Client: The target is a YolD-like family protein from Clostridia, and the starting binder is a 69-residue minibinder.
Target sequence: MSIQNRAKIFAPCATLKGYEKAIEAKQRIVVDKIELSEETKEFLDMQLNKINNLLLQKKHPIITVVYFQGDNKNIDEKGEYIQFTGMVAKLNVVSRIIQIVEKRIFFDDIYAITGEEIEL
Starting binder sequence: MLERVRRALEEEDIAEMIELMTDFAEQPPYEGWDPEELRREMMAARSEEAMKELFKRFLKFVEEQARAQ

The two are predicted to dock like this:
């Protein structure tokens, strides 16, 4: 088989096979942390401000966040991106942490945020 | 524990509800509610009302376990 519908891109055919195996074996896919442009950082800051304002009004929005989680806590630049959806419990602008259900995520590790209640 | 759980519901304190259920899931003081199932239900709550309804079931569970001691 074209190994997959990705026969038109040779590297993705090999990558797709490894990806499926990693998922079935529950292996992590480890990558470098992506640097965000200043424009993206500003957009995320506006979204976080919107969330903070909702929490000040005692409203707890449901959001989806994609964030970087380091693979080795002692060593480095490698980790994985995790997509997590849930109710925002708290946000602390001083410590720069947002809590979504049980997950505590540093603002600096956030790649993207979506949610109906925080659409700009 | 039980007084904190009752107070959180009475005050409709969503953040405290999440904290109490999270603490339970990390170190369950009682058997009878699978920590992973509780986590899944917390993640599945898509409104404050749904979170509050889950927490009411949690309170009932804690009350039953406290009585059984």
How does the starting design sit on the target?

Consultant: Mostly through helices 2 and 3, with help from the start of helix 4. On helix 2, the binder's Ile14 rests against target His60, Ala15 against Lys90, Ile18 against Met87, Ala89 and Val101, and Thr22 against Glu102. On helix 3, Arg39 forms a salt bridge with target Glu102, Met42 meets Val101 and Met43 covers Phe84. On helix 4, Glu48 hydrogen-bonds to the backbone of His60 and Met51 touches Met87. So the target offers a greasy centre edged by charged residues. Nothing here is measured: the poses are computed, and each shift in binding is read from how favorably a structure prediction model rates that variant's interface. This design is the first parent.

Client: What does the first round, A15S + M42L + R46Y, do?

Consultant: The trio is expected to reduce affinity strongly, so the parent stays. In the parent, Ala15 lies on target Lys90 and Met42 on Val101, while loop residue Arg46 only grazes the strands. Ser15 instead hydrogen-bonds to the backbone of Ala89, and Tyr46 gains contact with Ile62, but Leu42 nearly loses Val101. That lost greasy contact may contribute, though the three mutations cannot be separated.

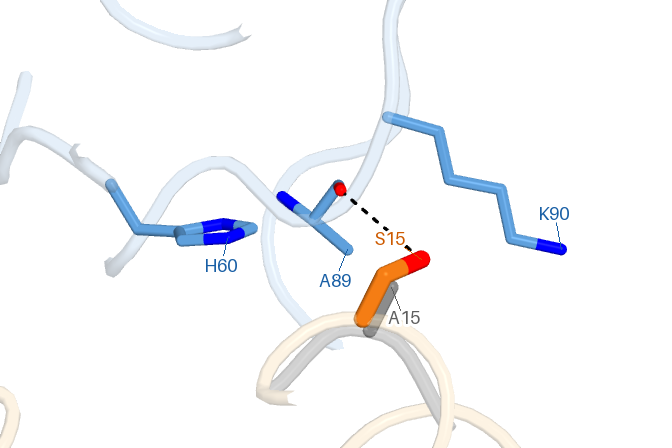
Close-up of A15S, with the old side chain in gray, the new one in orange and target residues His60, Ala89 and Lys90 in blue. The close-ups each come from a single predicted structure, whose polar contacts are dashed; the text goes by what most predictions agree on, which may be fewer bonds.

Client: And A15D + I18F + M43S?

Consultant: This combination is predicted to be highly deleterious, and the parent is kept. The three parent residues cover Lys90, the Met87, Ala89 and Val101 patch, and Phe84 respectively. The variant has no reliably predicted placement, so its new contacts can't be read. One plausible factor is that small, polar Ser43 offers target Phe84 much less greasy surface than Met43 did.

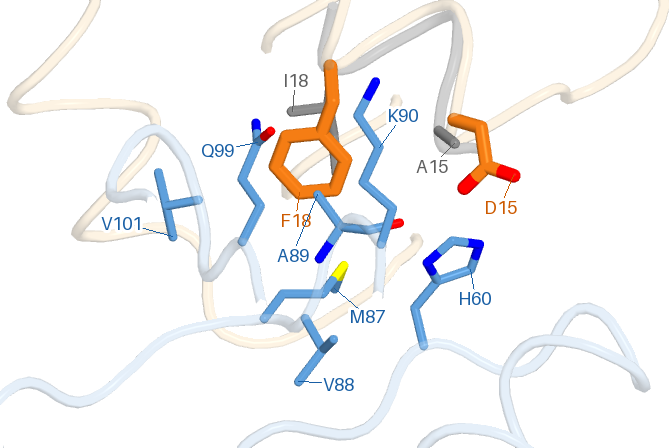
Close-up of I18F and A15D, with target residues His60, Met87, Val88, Ala89, Lys90, Gln99 and Val101.

Client: Next is M43E + K56R, one mutation on helix 3 and one on helix 4.

Consultant: The pair is predicted to be beneficial, and it becomes the new parent. Glu43 still lies against target Phe84, as Met43 did, but its negative charge comes close to that of Glu102. Residue 56 has no steady target contact before or after. Arg46 gains contact with Ile62, while Arg39 loses its salt bridge with Glu102. These contacts do not explain the gain, and neither mutation can claim it alone.

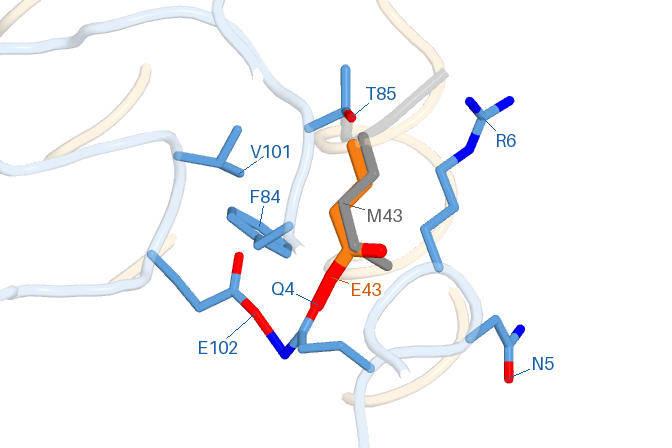
Close-up of M43E, with target residues Gln4, Asn5, Arg6, Phe84, Thr85, Val101 and Glu102.

Client: On that parent, what about R39M + R40D?

Consultant: It is predicted to be neutral, so the parent is unchanged. Arg39 touches target Glu102 without a salt bridge in this parent, and Met39 keeps the touch. Arg40 has no steady target contact, whereas Asp40 makes a hydrogen bond through its own backbone to target Arg6. Glu48 also settles against His60. Losing the charge at 39 may cost little here because it was not paired with Glu102 to begin with.

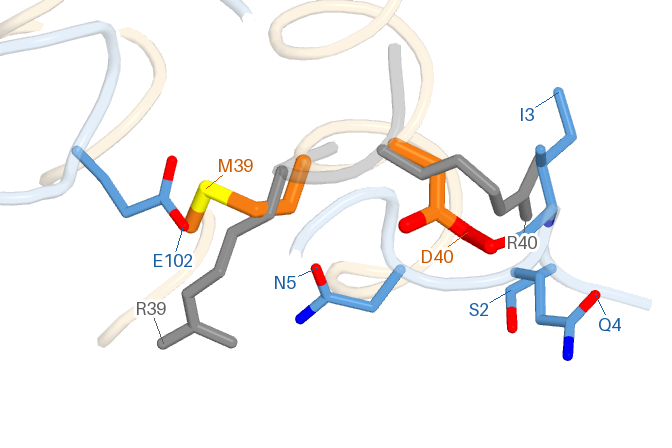
Close-up of R39M and R40D, with target residues Ser2, Ile3, Gln4, Asn5 and Glu102.

Client: Then I14P + I18F + E26M, all on helix 2?

Consultant: Together they are expected to reduce affinity severely, and the parent holds. Ile14 had covered target His60 and Ile18 the Met87, Ala89 and Val101 patch; Glu26 had no steady partner. The model no longer places the variant dependably, so no replacement contacts can be described. Proline is a poor fit inside a helix, which probably hurts, but I18F arrives with it and the blame can't be divided.

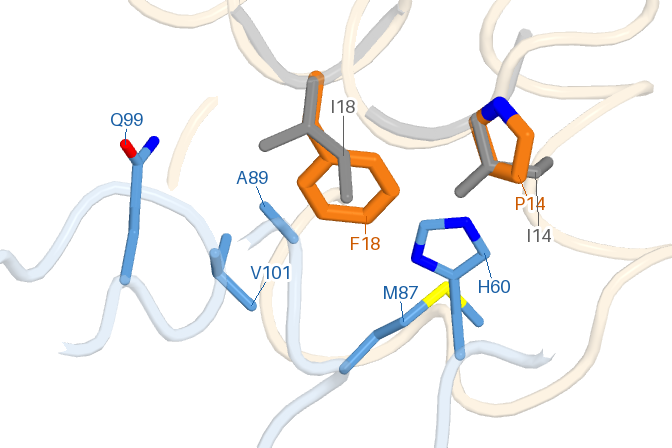
Close-up of I18F and I14P, the variant laid onto the earlier design's pose, with target residues His60, Met87, Ala89, Gln99 and Val101.

Client: What of a greasy-for-greasy exchange, I14L + M51F?

Consultant: It is predicted to be strongly deleterious, and the parent remains in place. Leu14 keeps the parent's contact with target His60 and adds Met87, while Phe51 stays on Met87 as Met51 did. Away from the mutations, Arg46 loses Ile62. On contacts alone the variant looks nearly intact, so they do not account for so large a drop.

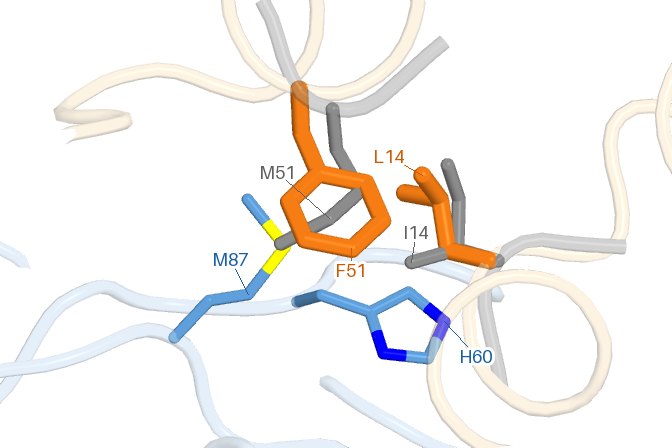
Close-up of I14L and M51F, with target residues His60 and Met87.

Client: Now I18E + E19D.

Consultant: A large loss of affinity is expected, and the parent carries on. Ile18 sits on target Met87, Ala89 and Val101, and its neighbor Glu19 forms a salt bridge with Lys90. Neither new side chain has a trustworthy position. Putting a negative charge where Ile18 met a greasy patch is the likelier problem, although E19D also shortens the acid facing Lys90.

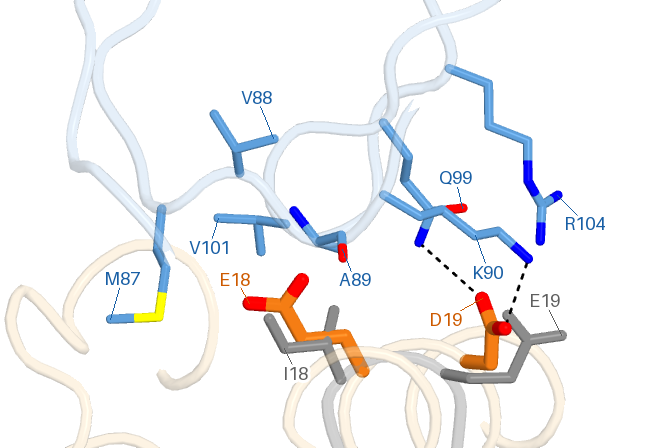
Close-up of I18E and E19D, with target residues Met87, Val88, Ala89, Lys90, Gln99, Val101 and Arg104.

Client: How does R4E + T22F + M42L fare?

Consultant: Far below the parent, which is retained: the set is predicted to be deleterious by a wide margin. Position 4, on helix 1, has no steady contact either way. Phe22 stays against target Glu102, as Thr22 did, but Leu42 all but gives up Val101. Arg39 also leaves Glu102, and Arg46 leaves Thr85. An aromatic ring probably gains little from lying on an acidic residue, so Phe22 may not make up for these losses.

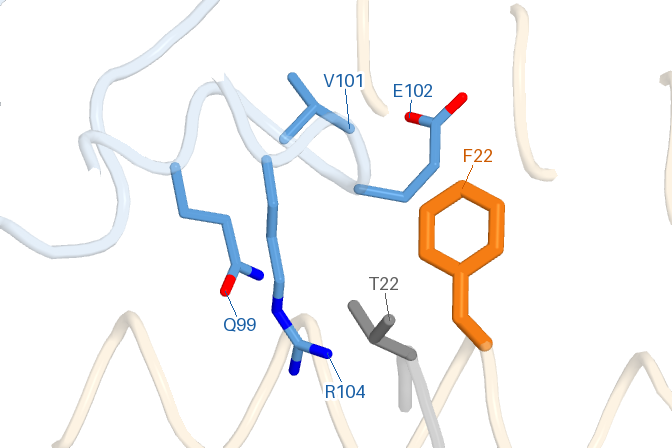
Close-up of T22F, with target residues Gln99, Val101, Glu102 and Arg104.

Client: And I18Y + D23F + E43L?

Consultant: This round is expected to reduce affinity greatly, leaving the parent as it was. Tyr18 still reaches target Met87, Ala89 and Val101, the same three residues as Ile18. Position 23 has no steady contact before or after, and Leu43 keeps Phe84 without Glu43's charge. Arg46 loses Thr85, and Glu48 loses its hydrogen bond to the backbone of His60. Tyrosine is larger and more polar than isoleucine, so it may suit the patch less well despite touching the same residues.

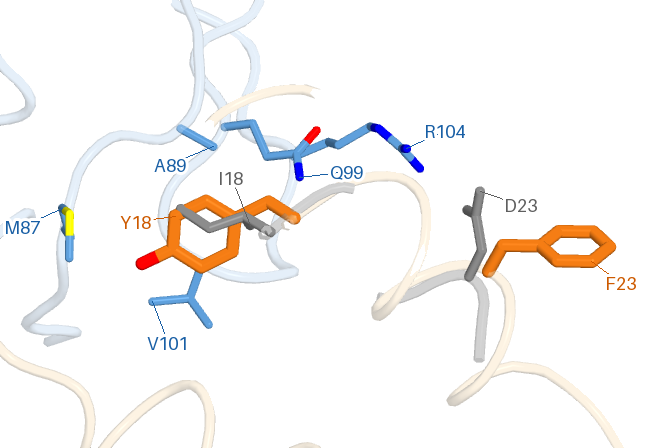
Close-up of I18Y and D23F, with target residues Met87, Ala89, Gln99, Val101 and Arg104.

Client: D23N + E43M + A44L puts the starting residue back at 43. What happens?

Consultant: The combination is predicted to be deleterious, and the parent stands. Met43 keeps contact with target Phe84 and removes the negative charge near Glu102. Residues 23 and 44 have no steady target contact in either design. Thr22 loses Glu102 and Arg46 loses Ile62. The result agrees with the earlier gain that included M43E, but the companion mutations keep it from being a clean test.

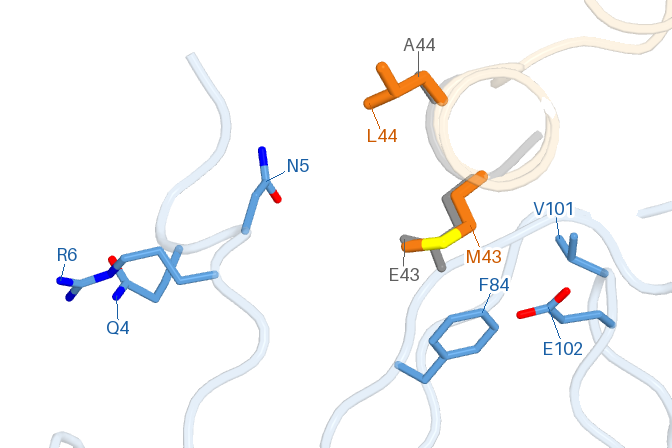
Close-up of E43M and A44L, with target residues Gln4, Asn5, Arg6, Phe84, Val101 and Glu102.

Client: Next, I18Q + R46Q + S47L.

Consultant: Affinity is expected to fall sharply, and the parent is not replaced. Ile18 covers the Met87, Ala89 and Val101 patch, Arg46 lies against target Ile62 and Thr85, and Ser47 only brushes Ile62 and Met87. The variant's pose is too uncertain to say what the new residues touch. A polar amide in place of Ile18 is a poor match for greasy neighbors, which may be part of the loss.

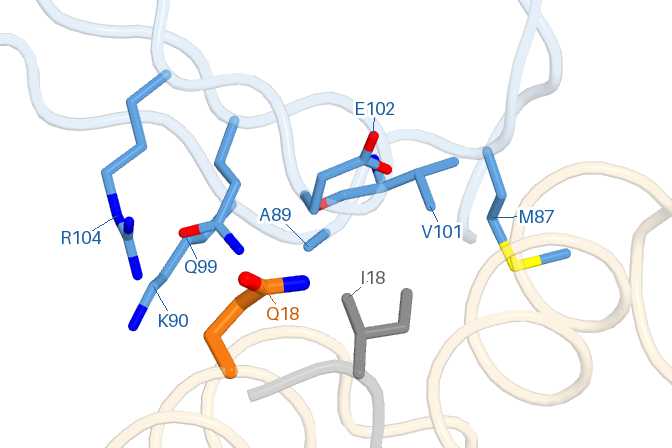
Close-up of I18Q, the variant laid onto the earlier design's pose, with target residues Met87, Ala89, Lys90, Gln99, Val101, Glu102 and Arg104.

Client: What about I14M + A45Y + E48H?

Consultant: It is predicted to be highly deleterious, so the parent goes forward unaltered. Met14 holds target His60 and adds Met87. His48 keeps the hydrogen bond to the backbone of His60 and also meets Lys59, His60 and Met87. Tyr45, however, loses Ala45's light touch on Ile62 and Met87. More contacts with a much poorer prediction is a warning against judging by contact alone; nothing listed explains the drop.

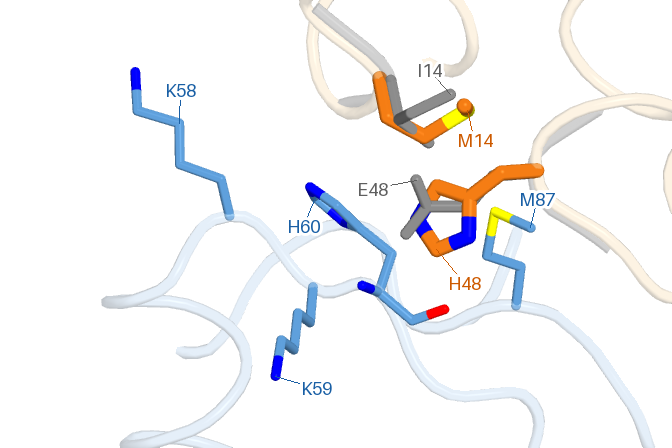
Close-up of E48H and I14M, the old binder laid onto the new pose, with target residues Lys58, Lys59, His60 and Met87.

Client: I14L returns, this time as I14L + R40Y.

Consultant: The pair is predicted to be neutral, and the parent keeps its place. Leu14 rests on target His60 just as Ile14 does. Tyr40 gains a hydrogen bond to target Ser2 and contact with Gln4, where Arg40 had nothing steady. Binder Glu36 also pairs with target Arg6, while Arg46 loses Ile62. Leu14 is therefore tolerable in at least this setting, perhaps because it is as greasy as isoleucine and similar in size.

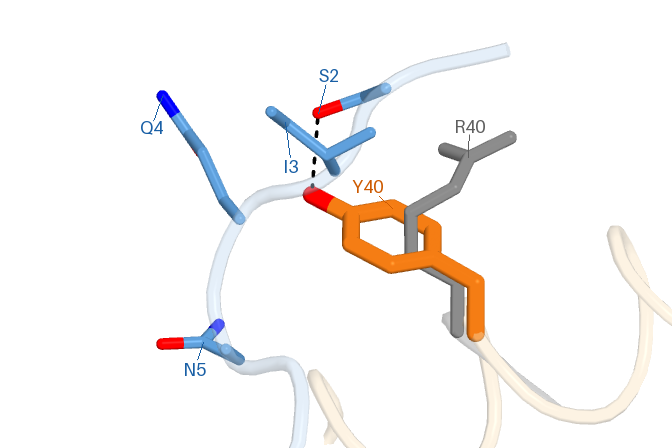
Close-up of R40Y, with target residues Ser2, Ile3, Gln4 and Asn5.

Client: Now A25I + A45V + Q65A, mostly away from the target.

Consultant: This set is expected to enhance affinity, and it becomes the parent. Residues 25 and 65 have no steady target contact before or after, and Val45 merely skims target Ile62 and Met87, as Ala45 did. The changes appear elsewhere: Arg39 regains its salt bridge with Glu102, Glu43 forms one with Lys103, and Glu48 settles on His60, though Arg46 loses Ile62. The new ionic pairs may help, but which mutation brings them about is unresolved.

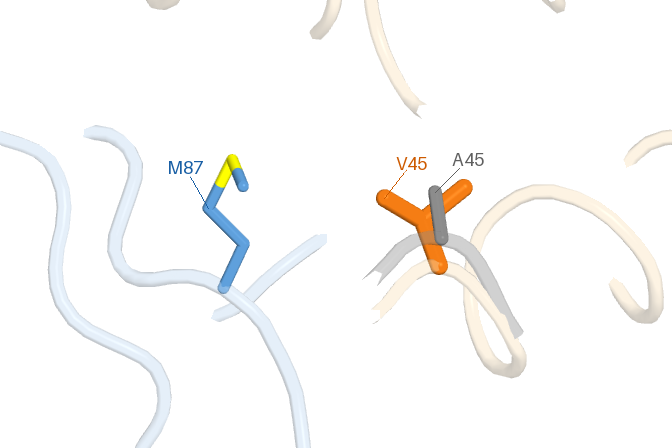
Close-up of A45V, with target residue Met87.

Client: On the new parent, what does E43K + R56K do?

Consultant: It is predicted to be deleterious, and the parent is kept. Glu43 touches target Phe84 and Glu102 and forms a salt bridge with Lys103. Lys43 retains only Phe84. Residue 56 again has no steady contact. Reversing the charge at 43 replaces an attraction to Lys103 with a repulsion, a likely cause, although R56K is not excluded.

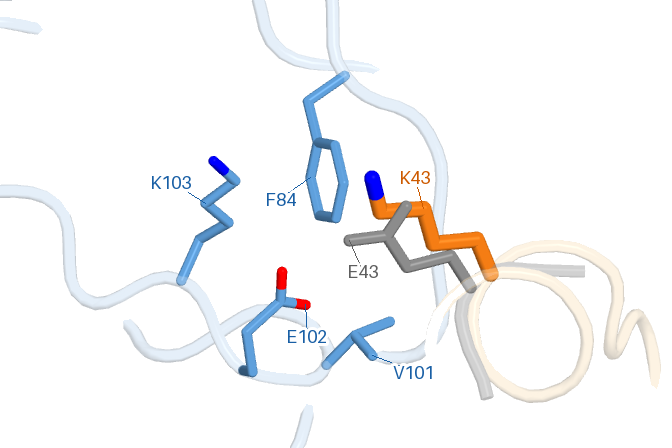
Close-up of E43K, with target residues Phe84, Val101, Glu102 and Lys103.

Client: And E19M + E48S, which removes two acids?

Consultant: No real change is expected; the round is predicted to be neutral, and the parent continues. Glu19's salt bridge with target Lys90 shrinks to a slight touch from Met19. Ser48 loses the hydrogen bond to the backbone of His60 and only grazes Met87. Ala15 also leaves Lys90, and Arg46 leaves Thr85. So many lost contacts would suggest a penalty, and the contacts themselves don't show what offsets them.

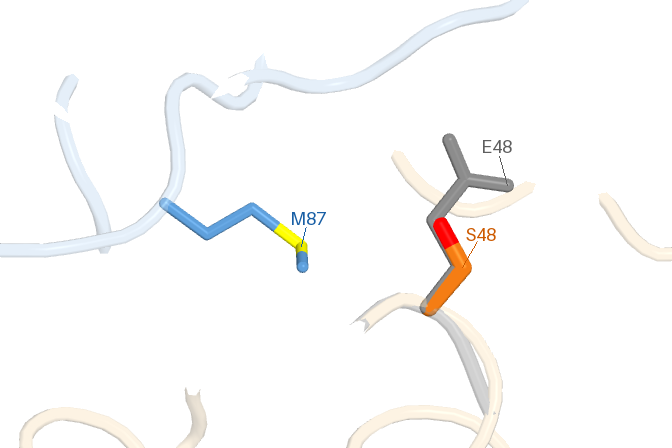
Close-up of E48S, the old binder laid onto the new pose, with target residue Met87.

Client: Try R39Q + E43D + E48R.

Consultant: The trio is expected to reduce affinity, so the parent stays put. Gln39 touches target Arg6 and hydrogen-bonds to Glu102, but it cannot form Arg39's salt bridge. Asp43 keeps Phe84 and pairs with Arg6 instead of Lys103. Arg48 bonds to the backbone of Lys58 rather than that of His60. Ile18 loses Met87, and Arg46 trades Thr85 for Ile62. Giving up the ionic pairs with Glu102 and Lys103 may outweigh the new contacts.

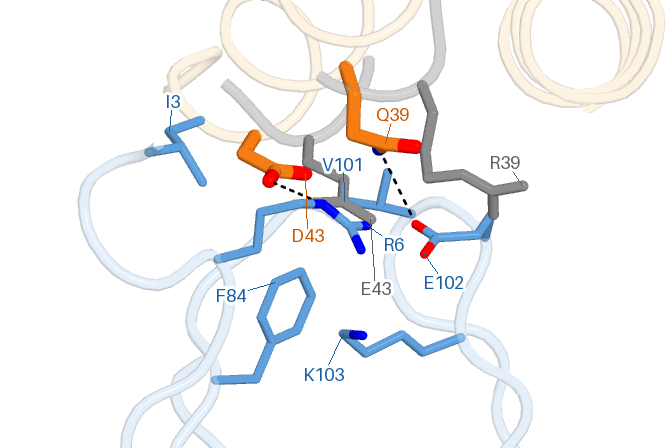
Close-up of E43D and R39Q, with target residues Ile3, Arg6, Phe84, Val101, Glu102 and Lys103.

Client: Next, R39W + E43N.

Consultant: Here too the mutations are predicted to be deleterious, and the parent is unchanged. Trp39 still touches target Glu102 and hydrogen-bonds to it, but without a salt bridge. Asn43 keeps Phe84 and loses both Glu102 and the pairing with Lys103. Neither new side chain carries a charge, so neither can replace an ionic pair, which probably matters here.

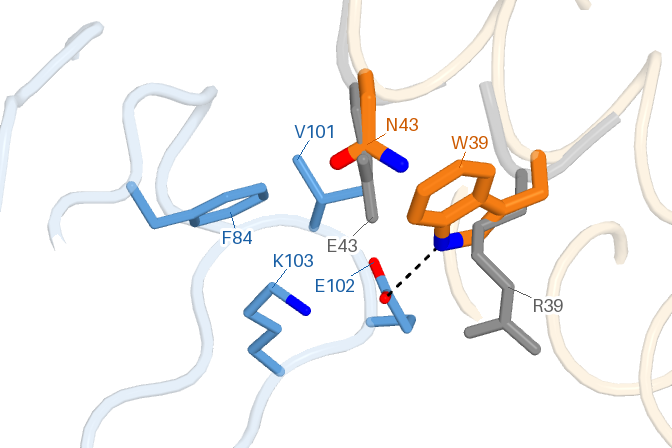
Close-up of E43N and R39W, with target residues Phe84, Val101, Glu102 and Lys103.

Client: And E43N with a different partner, I14H + E43N?

Consultant: This pair is also expected to reduce affinity, and the parent is retained. His14 stays on target His60 and adds Met87, while Asn43 again keeps only Phe84. Arg39 loses its packing against Glu102. The missing charge opposite Lys103 is a reasonable suspect, since E43N appears in both of these rounds, but neither tests it alone.

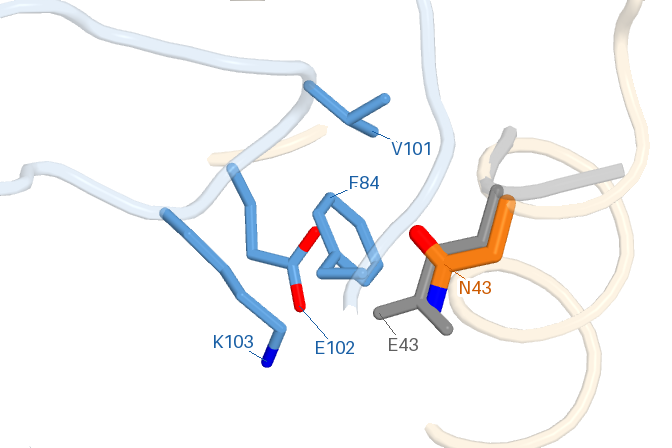
Close-up of E43N, with target residues Phe84, Val101, Glu102 and Lys103.

Client: Where does that leave the design?

Consultant: The best design is the parent set by A25I + A45V + Q65A, which also carries M43E + K56R. It is predicted to bind far better than the starting design, and its interface is modelled with confidence.
Final binder sequence: MLERVRRALEEEDIAEMIELMTDFIEQPPYEGWDPEELRREMEAVRSEEAMKELFRRFLKFVEEAARAQ

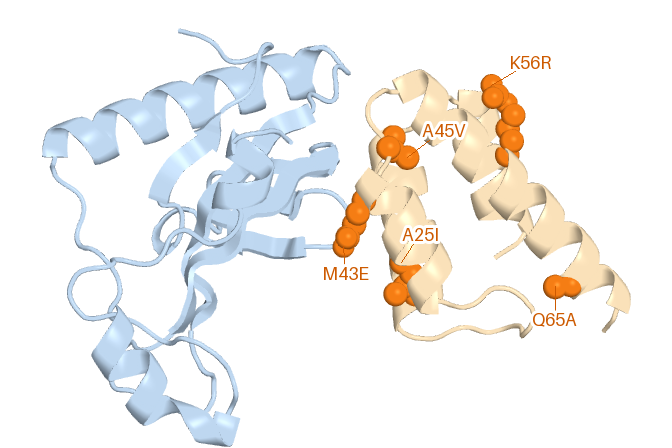
The whole final complex, with the target in pale blue, the binder in pale orange and the side chains that differ from the start as orange spheres.

Client: What does this target want from a binder?

Consultant: The predictions favor a greasy centre with matched charges around it. At 18, they favor keeping isoleucine on target Met87, Ala89 and Val101: every set replacing it with Phe, Tyr, Glu or Gln falls far behind, though always with other mutations present. At 42, methionine on Val101 is the safer choice, as both sets with leucine do badly. Position 14 wants a greasy side chain on His60; leucine is neutral in one pair but part of a steep loss in another, and proline is best avoided.

At 43, glutamate is favored. It can reach Phe84 and pair with Lys103, and sets that put Leu, Met, Lys, Asp or Asn in its place all fare worse, again never in isolation. At 39, arginine suits Glu102 when the salt bridge forms, although methionine is neutral where it is absent. The acids at 19 and 48 look useful by their contacts, yet losing both together is predicted to be neutral, so they seem less critical. Finally, both gains include mutations with no steady target contact, so residues away from the interface deserve attention, and a longer list of contacts is no guarantee of stronger predicted binding.